Engineer: The target is a DUF35 domain-containing protein from Microbacterium; the sequence may cover only one domain of it.

Target sequence: MTLTALLPTLRASIPAPFDATAWPAGSAPTLDDVTVRAVSIVRYADLCGTPCVCTGPAVIPASGGVASGIHSTTVVVATVVDAEGRALRIDACVAELGAVWREARLLGRVSHAYDVEFAVVDAAGRAVGSVTLPDDVRGGDRIAFPCPGCHTVGEVR

Starting binder: GKITFSKLTLELPDGTRFSVDSEEQARKFVELLAEELGLEIIDERREDNKIIYTLKKDDKEYEVIVQ

Structure prediction before any mutation:
């Protein structure tokens, strides 16, 4: 449970907690976005459509952000299809990617609703995990989440 | 099912890659990069299977590769 999950009004002031080791090197959160090497993931997804992927060097643990020469992390950006019955249906196929669901983030807007737990259902209809996101998440919203490894856009479509 | 890899990726100098679906989309993304980072696109050239964009700010240059 994060501070912004308990006090949603803080979302207008501070980004939700961000475990930099789960994201590609050079990633950072903003209030409504994630940047990878200073590139806005919201703007990338708007331009290229979802699902889409960004792969970069993984962060070496306990290094203060040093890029790995051998390991990768992939960010998947997906659109929410609907959130009926606390099943969060997304437009990406992600069952075998090892997604770090606790790091999943709502993009493109700041919600003031309280967080709730959703069961994540991927585009193939598979239950792939759970996320904590604001209870006002709905069809058309975008989310980003990191996955260990190098994954192609073909793997998620 | 069969997984078809996107034909193109846009690669930053450190090896960070973004999937793109066409050369037109890649060019628009290079323009977005230039705007976001305060860079100027100063060259575009083709080498074999690649498009190489050169972006510049002050006296520093960066190559972005699409292939």

No label in this discussion comes from an experiment: the structures are computed, and so is every verdict on binding.

Engineer: The starting design is the first incumbent. What does L32->I, in helix 1 of the binder, do?

Analyst: It is predicted to be harmless, and the incumbent stays. L32 lies against the target's R43. I32 keeps that contact and also reaches the target's L47. The two side chains are similar in size and equally apolar, which probably explains why so little changes.

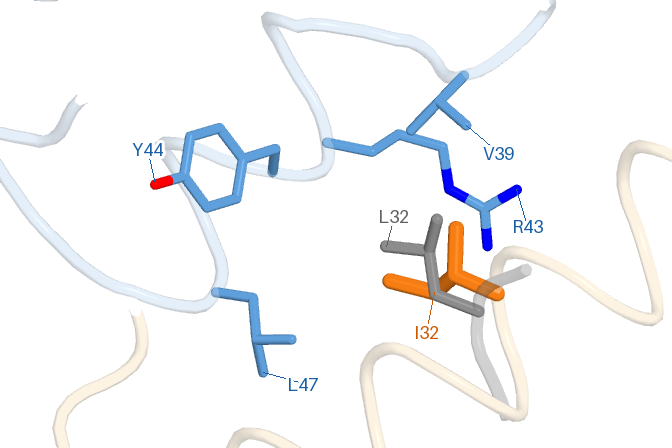
Close-up of L32->I, with the old side chain in gray, the new one in orange and target residues V39, R43, Y44 and L47 in blue. In every panel, a dashed line is a polar contact in that particular model; only those that persist from model to model count as bonds in the text.

Engineer: Next, three changes together: F18->I and S19->V in strand 2, and E36->N in helix 1.

Analyst: Predicted binding is greatly reduced, so none of them is carried forward. In the incumbent, F18 nestles against the target's V39, Y44 and C54. S19 forms hydrogen bonds with Y44 and V53 through both its backbone and its side chain, and touches V153. E36 makes a salt bridge with the target's R43. The model cannot place the triple variant reliably, so there are no new contacts to compare. The set removes an aromatic ring, a hydroxyl and a negative charge at once, any of which may matter, and the result doesn't say which does.

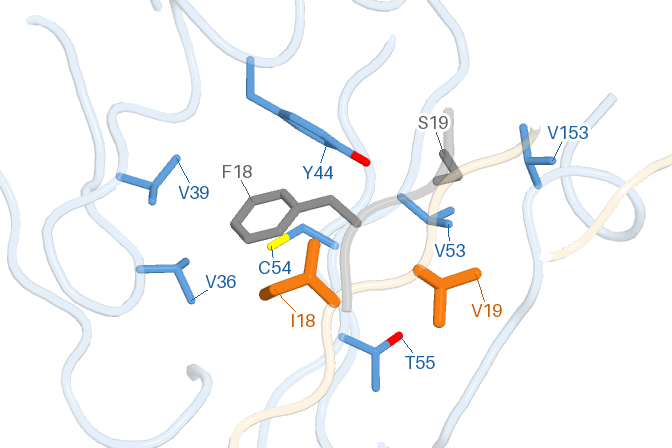
Close-up of F18->I and S19->V, with target residues V36, V39, Y44, V53, C54, T55 and V153.

Engineer: What about E35->A with L37->A, both in helix 1?

Analyst: By the model, this design is about as likely to bind as the incumbent, which stays in place. E35 has a salt bridge with the target's R43, and L37 rests on the target's A38. Both contacts disappear with alanine. E36 also pairs with R43 in the incumbent, so the charge on E35 may be partly redundant.

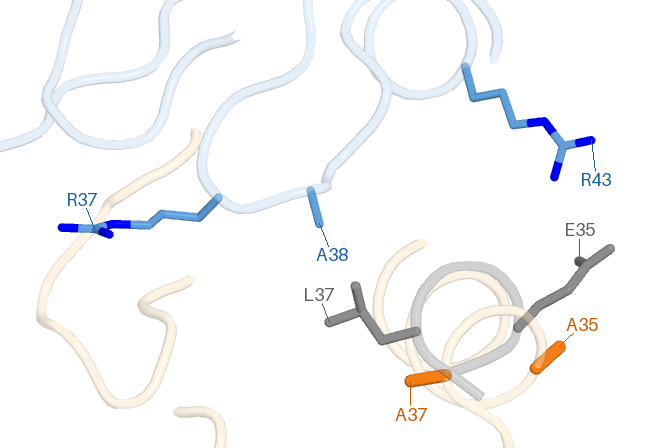
Close-up of E35->A and L37->A, with target residues R37, A38 and R43.

Engineer: And F29->Y, a single change in helix 1?

Analyst: Harmful, by a wide margin, according to the prediction; F29 stays. That phenylalanine sits against the target's V39, Y44 and L47. With tyrosine, the model finds no pose it can trust. The two side chains differ by one hydroxyl, so the likeliest reading is that this mostly apolar spot has no good place for the added polar group.

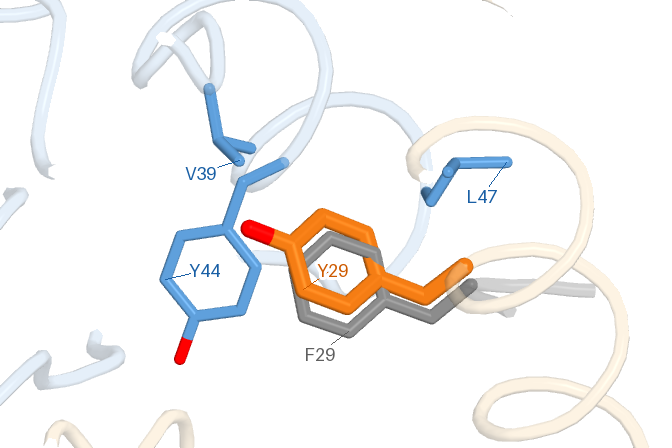
Close-up of F29->Y, with target residues V39, Y44 and L47.

Engineer: Now S6->G, in a loop, together with K60->E, in strand 5.

Analyst: Predicted affinity is higher, and both changes are carried forward into a new incumbent. The contacts don't explain it: neither position has a lasting contact with the target before or after. K60->E does reverse a charge, which could act at longer range or within the binder itself, but nothing here tests that, and the two changes can't be credited separately.

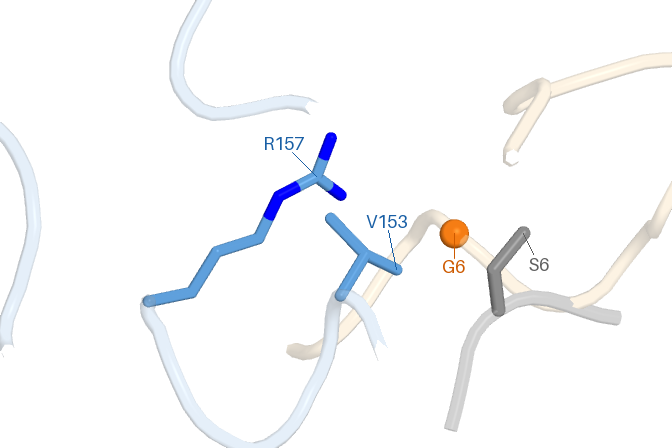
Close-up of S6->G, with target residues V153 and R157.

Engineer: On that incumbent, T4->I and D14->E, both in loops?

Analyst: This pair is less likely to bind, by the model, and is dropped. T4 has no steady contact with the target, and neither does I4. D14 touches the target's R37 and forms a salt bridge with it; E14 still touches R37, but the salt bridge is gone. L12, in strand 1, loses its own contact with R37 as well. Glutamate has the same charge but a longer side chain, so length may matter here, though T4->I can't be ruled out as a cause.

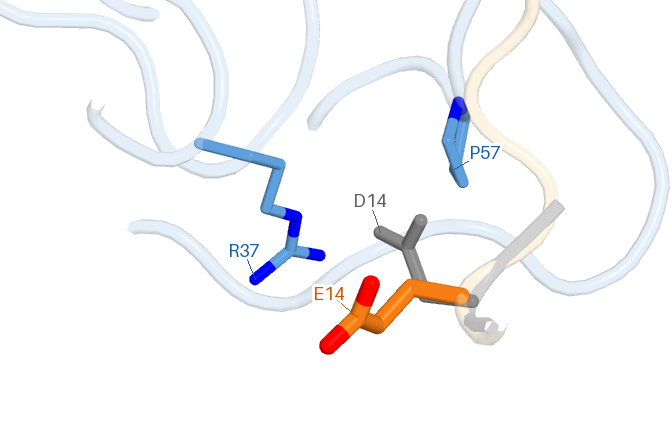
Close-up of D14->E, with target residues R37 and P57.

Engineer: D21->N, in a loop, with K28->L, in helix 1?

Analyst: Predicted binding is essentially unchanged, and the incumbent remains. D21 has a salt bridge with the target's R157. N21 replaces it with hydrogen bonds to R157 and to the backbone of the target's C48. At position 28, lysine and leucine both lie against the target's L47. Nearby, V20 gains a contact with C48 while Q25 loses a hydrogen bond to that residue's backbone. The new hydrogen bonds may make up for the lost charge pairing.

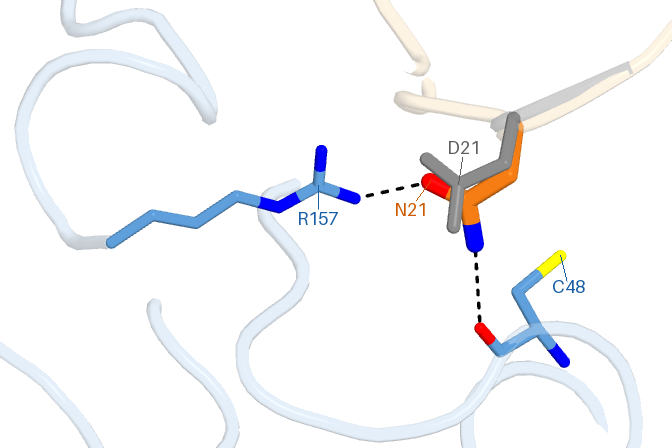
Close-up of D21->N, with target residues C48 and R157.

Engineer: Then V20->N in strand 2, with F29->Y and L32->M in helix 1.

Analyst: The prediction is strongly harmful, and the incumbent stands. V20 only grazes the target's C48, F29 covers V39, Y44 and L47, and L32 rests on R43. No reliable pose comes back for the variant. F29->Y did comparable damage alone on the earlier incumbent, so its hydroxyl is a reasonable suspect again; what the other two contribute stays unknown.

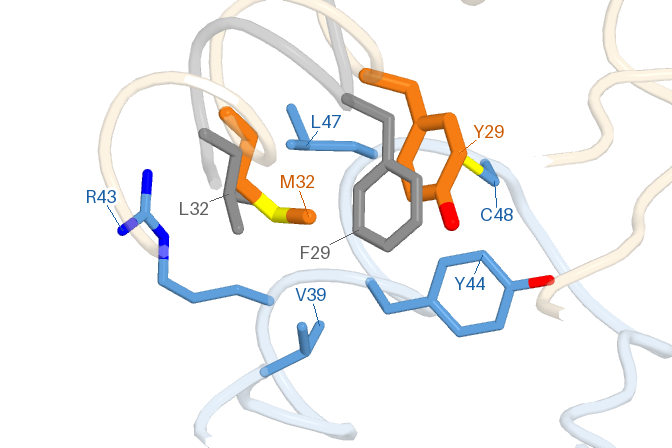
Close-up of F29->Y and L32->M, with target residues V39, R43, Y44, L47 and C48.

Engineer: R17->K in strand 2, plus K28->A and F29->L in helix 1?

Analyst: Predicted binding is improved, and all three changes join the incumbent. K17 keeps the backbone-to-backbone hydrogen bond with the target's T55. A28 still touches L47. L29 holds on to Y44 but gives up V39 and L47, while L32 picks up L47. L33 and E36 each lose a packing contact, with V39 and R43 respectively. On balance the contacts don't account for the gain, and no single change can claim it. What the result does suggest is that position 29 can do without an aromatic ring, provided the side chain is apolar.

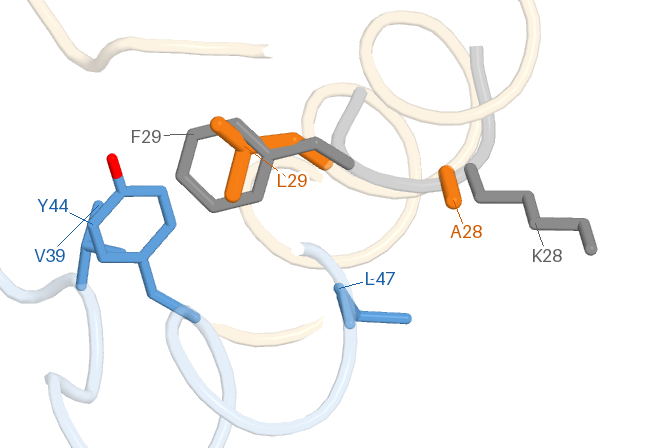
Close-up of K28->A and F29->L, with target residues V39, Y44 and L47.

Engineer: With those in place, L12->H in strand 1, S19->G in strand 2 and E36->D in helix 1?

Analyst: Predicted affinity is much lower, so the incumbent is kept. L12 rests on the target's R37; H12 has no steady contact. G19 retains its backbone hydrogen bonds to Y44 and V53, but the serine side chain's bonds to Y44 and to the backbone of V53 vanish, as does the contact with V153. D36 preserves the salt bridge with R43. Elsewhere, T16 comes away from G56, and K7 moves away from V153 and from R157, whose like charge it had been near. The missing side chain at 19 and the polar one at 12 may both contribute, but the trio doesn't separate them.

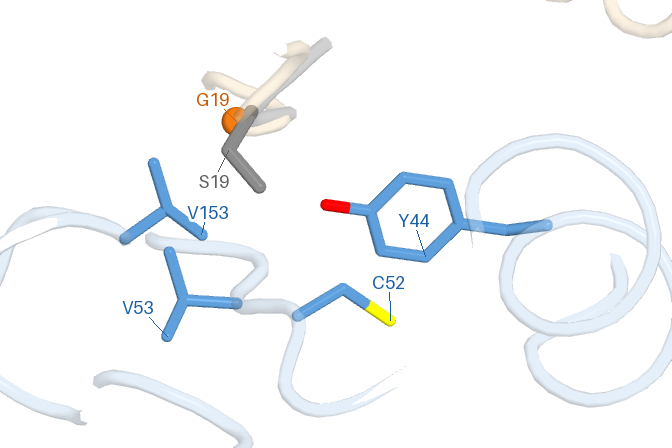
Close-up of S19->G, with target residues Y44, C52, V53 and V153.

Engineer: D14->N in a loop, with G15->S and S19->A in strand 2?

Analyst: This design is predicted to be harmful, and it is set aside. N14 still touches the target's R37 but has no charge with which to form the salt bridge. S15 brushes T55, G56 and P57, where G15 brushed only T55. A19 keeps the backbone hydrogen bonds to Y44 and V53 and the contact with V153, yet loses both bonds made by the serine side chain. Loss of a charge at 14 and of a hydroxyl at 19 are both plausible causes, and they aren't separated here.

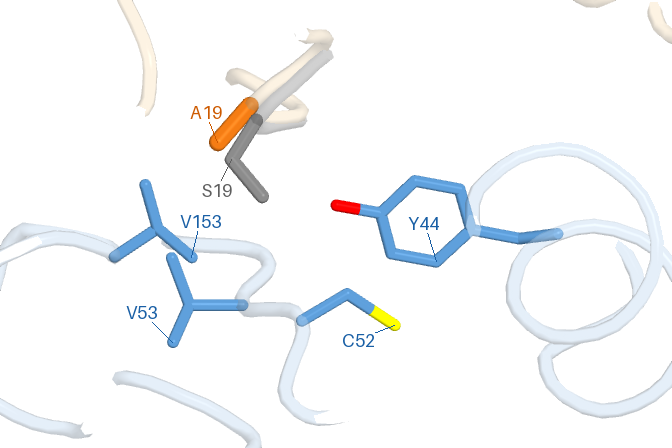
Close-up of S19->A, with target residues Y44, C52, V53 and V153.

Engineer: Position 29 in helix 1 again, now L29->I?

Analyst: Harmless, the model predicts, but no gain, so L29 stays. L29 touches the target's Y44; I29 touches Y44, L47 and C48, while L32 loses its contact with L47. Both side chains are apolar and of the same size, which fits the even result.

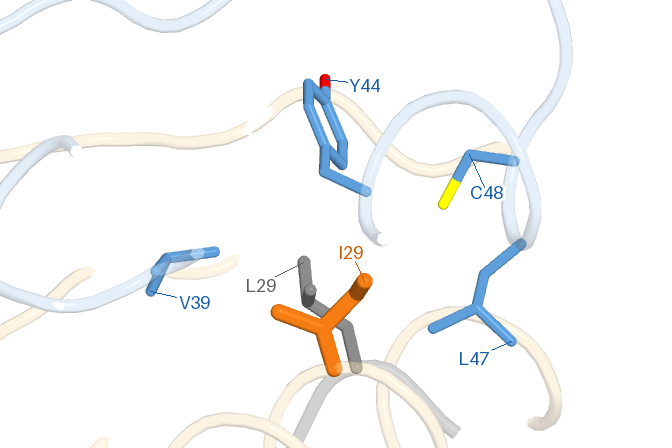
Close-up of L29->I, with target residues V39, Y44, L47 and C48.

Engineer: E36->N in helix 1, this time alone?

Analyst: Predicted binding is reduced, and E36 is retained. Its salt bridge with the target's R43 gives way to a hydrogen bond from N36 to the backbone of A38. Asparagine is neutral, so the likely cost is the lost charge pairing with R43, which the new bond doesn't seem to repay.

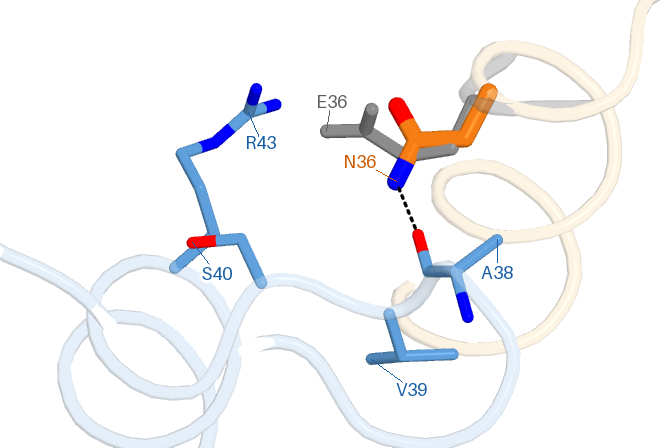
Close-up of E36->N, with target residues A38, V39, S40 and R43.

Engineer: And L33->Y, also in helix 1?

Analyst: It is predicted to be helpful, and Y33 enters the incumbent. L33 makes only glancing contact with the target's R37 and V39, whereas Y33 settles firmly against V39. As a single change, it earns the credit by itself. The larger aromatic side chain probably covers V39 better.

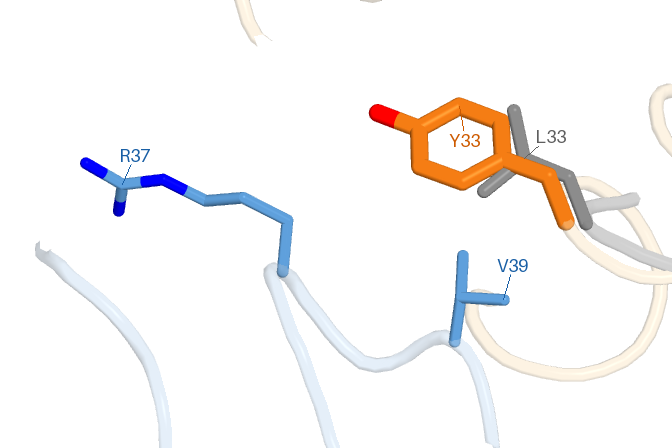
Close-up of L33->Y, with target residues R37 and V39.

Engineer: On the incumbent with Y33, what does F18->M in strand 2 do?

Analyst: Predicted affinity is lower, so F18 stays. Here F18 touches the target's V36, V39, Y44 and C54. M18 keeps the last three but loses V36, and L12 also loses its contact with R37. Methionine is apolar too, so the aromatic ring itself appears to be worth something at this position.

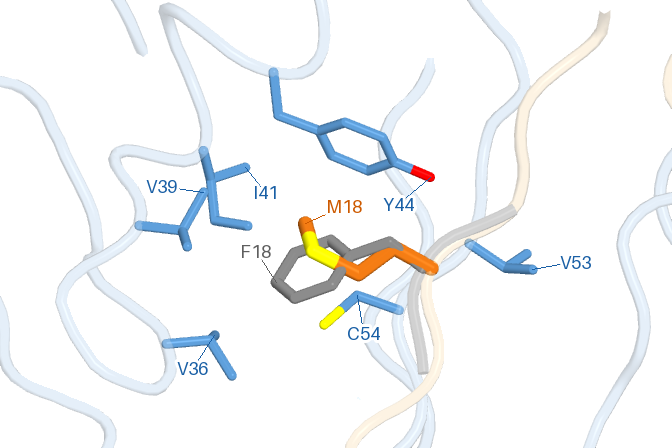
Close-up of F18->M, with target residues V36, V39, I41, Y44, V53 and C54.

Engineer: F18->N in strand 2, with L29->E and L32->E in helix 1?

Analyst: Far less likely to bind, by the model; the incumbent is unchanged. The three original side chains are apolar: F18 covers V36, V39, Y44 and C54, L29 meets Y44, and L32 meets R43 and L47. The variant has no dependable pose. Placing one polar and two charged groups on this largely apolar patch is the probable problem, though the shares can't be divided.

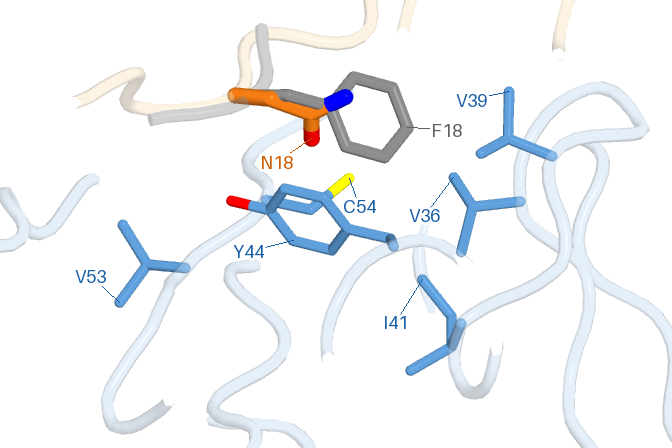
Close-up of F18->N, with the variant laid onto the earlier design's pose and target residues V36, V39, I41, Y44, V53 and C54.

Engineer: F18->M again, now with its strand 2 neighbor S19->W?

Analyst: Predicted binding drops sharply, and neither change is kept. M18 again loses V36. W19 keeps the backbone hydrogen bonds to Y44 and V53 and touches V53, T152 and V153, but both side-chain hydrogen bonds of serine are gone. F18->M alone costs less on this same incumbent, so S19->W probably adds harm of its own: more surface, but no replacement for the hydroxyl's bonds.

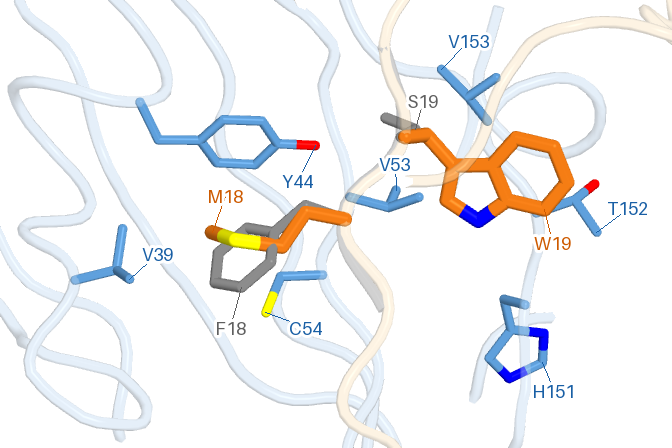
Close-up of F18->M and S19->W, with target residues V39, Y44, V53, C54, H151, T152 and V153.

Engineer: Which design comes out on top overall?

Analyst: The incumbent carrying S6->G, K60->E, R17->K, K28->A, F29->L and L33->Y. Its predicted affinity is far higher than the starting design's, and the model is confident of its interface.

Best design: GKITFGKLTLELPDGTKFSVDSEEQARALVELYAEELGLEIIDERREDNKIIYTLKKDDEEYEVIVQ

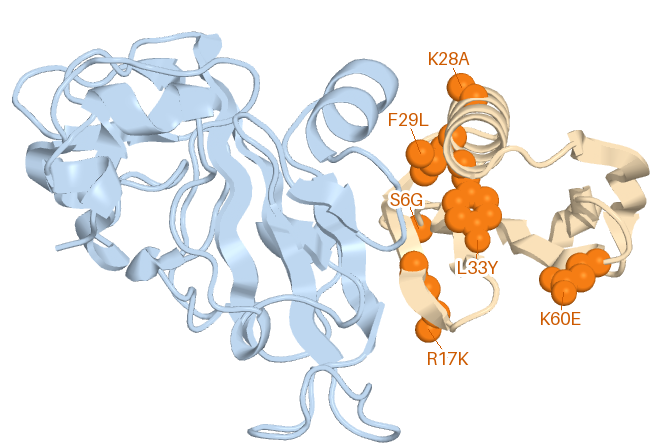
The whole final complex, with the target in pale blue, the binder in pale orange and the side chains that differ from the start as orange spheres.

Engineer: So what does this target want from a binder?

Analyst: The predictions favor a strand and a helix working together. In strand 2, they favor an aromatic side chain at 18, against the target's V36, V39, Y44 and C54: methionine alone is worse, and isoleucine and asparagine appear only in failing combinations. Next to it, serine at 19 looks valuable because its side chain bonds to Y44 and to the backbone of V53. Valine, glycine, alanine and tryptophan all come with losses, though never as single changes.

Engineer: And the helix?

Analyst: Position 29 wants an apolar side chain facing Y44. Leucine and isoleucine rank alike, while tyrosine in place of phenylalanine is strongly harmful. Position 32 accepts leucine or isoleucine; methionine and glutamate were seen only in groups that failed. Tyrosine at 33, against V39, is the clearest single gain. Position 28 tolerates small or apolar residues beside L47.

Engineer: Where does charge matter?

Analyst: Opposite the target's arginines. Glutamate at 36, facing R43, is favored over asparagine; aspartate keeps the salt bridge, but its one trial is clouded by other changes. Aspartate at 14, facing R37, looks better than glutamate or asparagine, again with companions present. The acid at 35 seems dispensable, at least when 36 keeps its own, and asparagine at 21 can stand in for aspartate near R157.

Engineer: What should a designer avoid?

Analyst: Polar or charged groups on the apolar patch, above all a hydroxyl at 29, and any trade of serine 19's hydrogen bonds for bulk. Counting contacts is also a poor guide: S6->G with K60->E improves the prediction without touching the target, and the group that brings in L29 improves it while losing several contacts.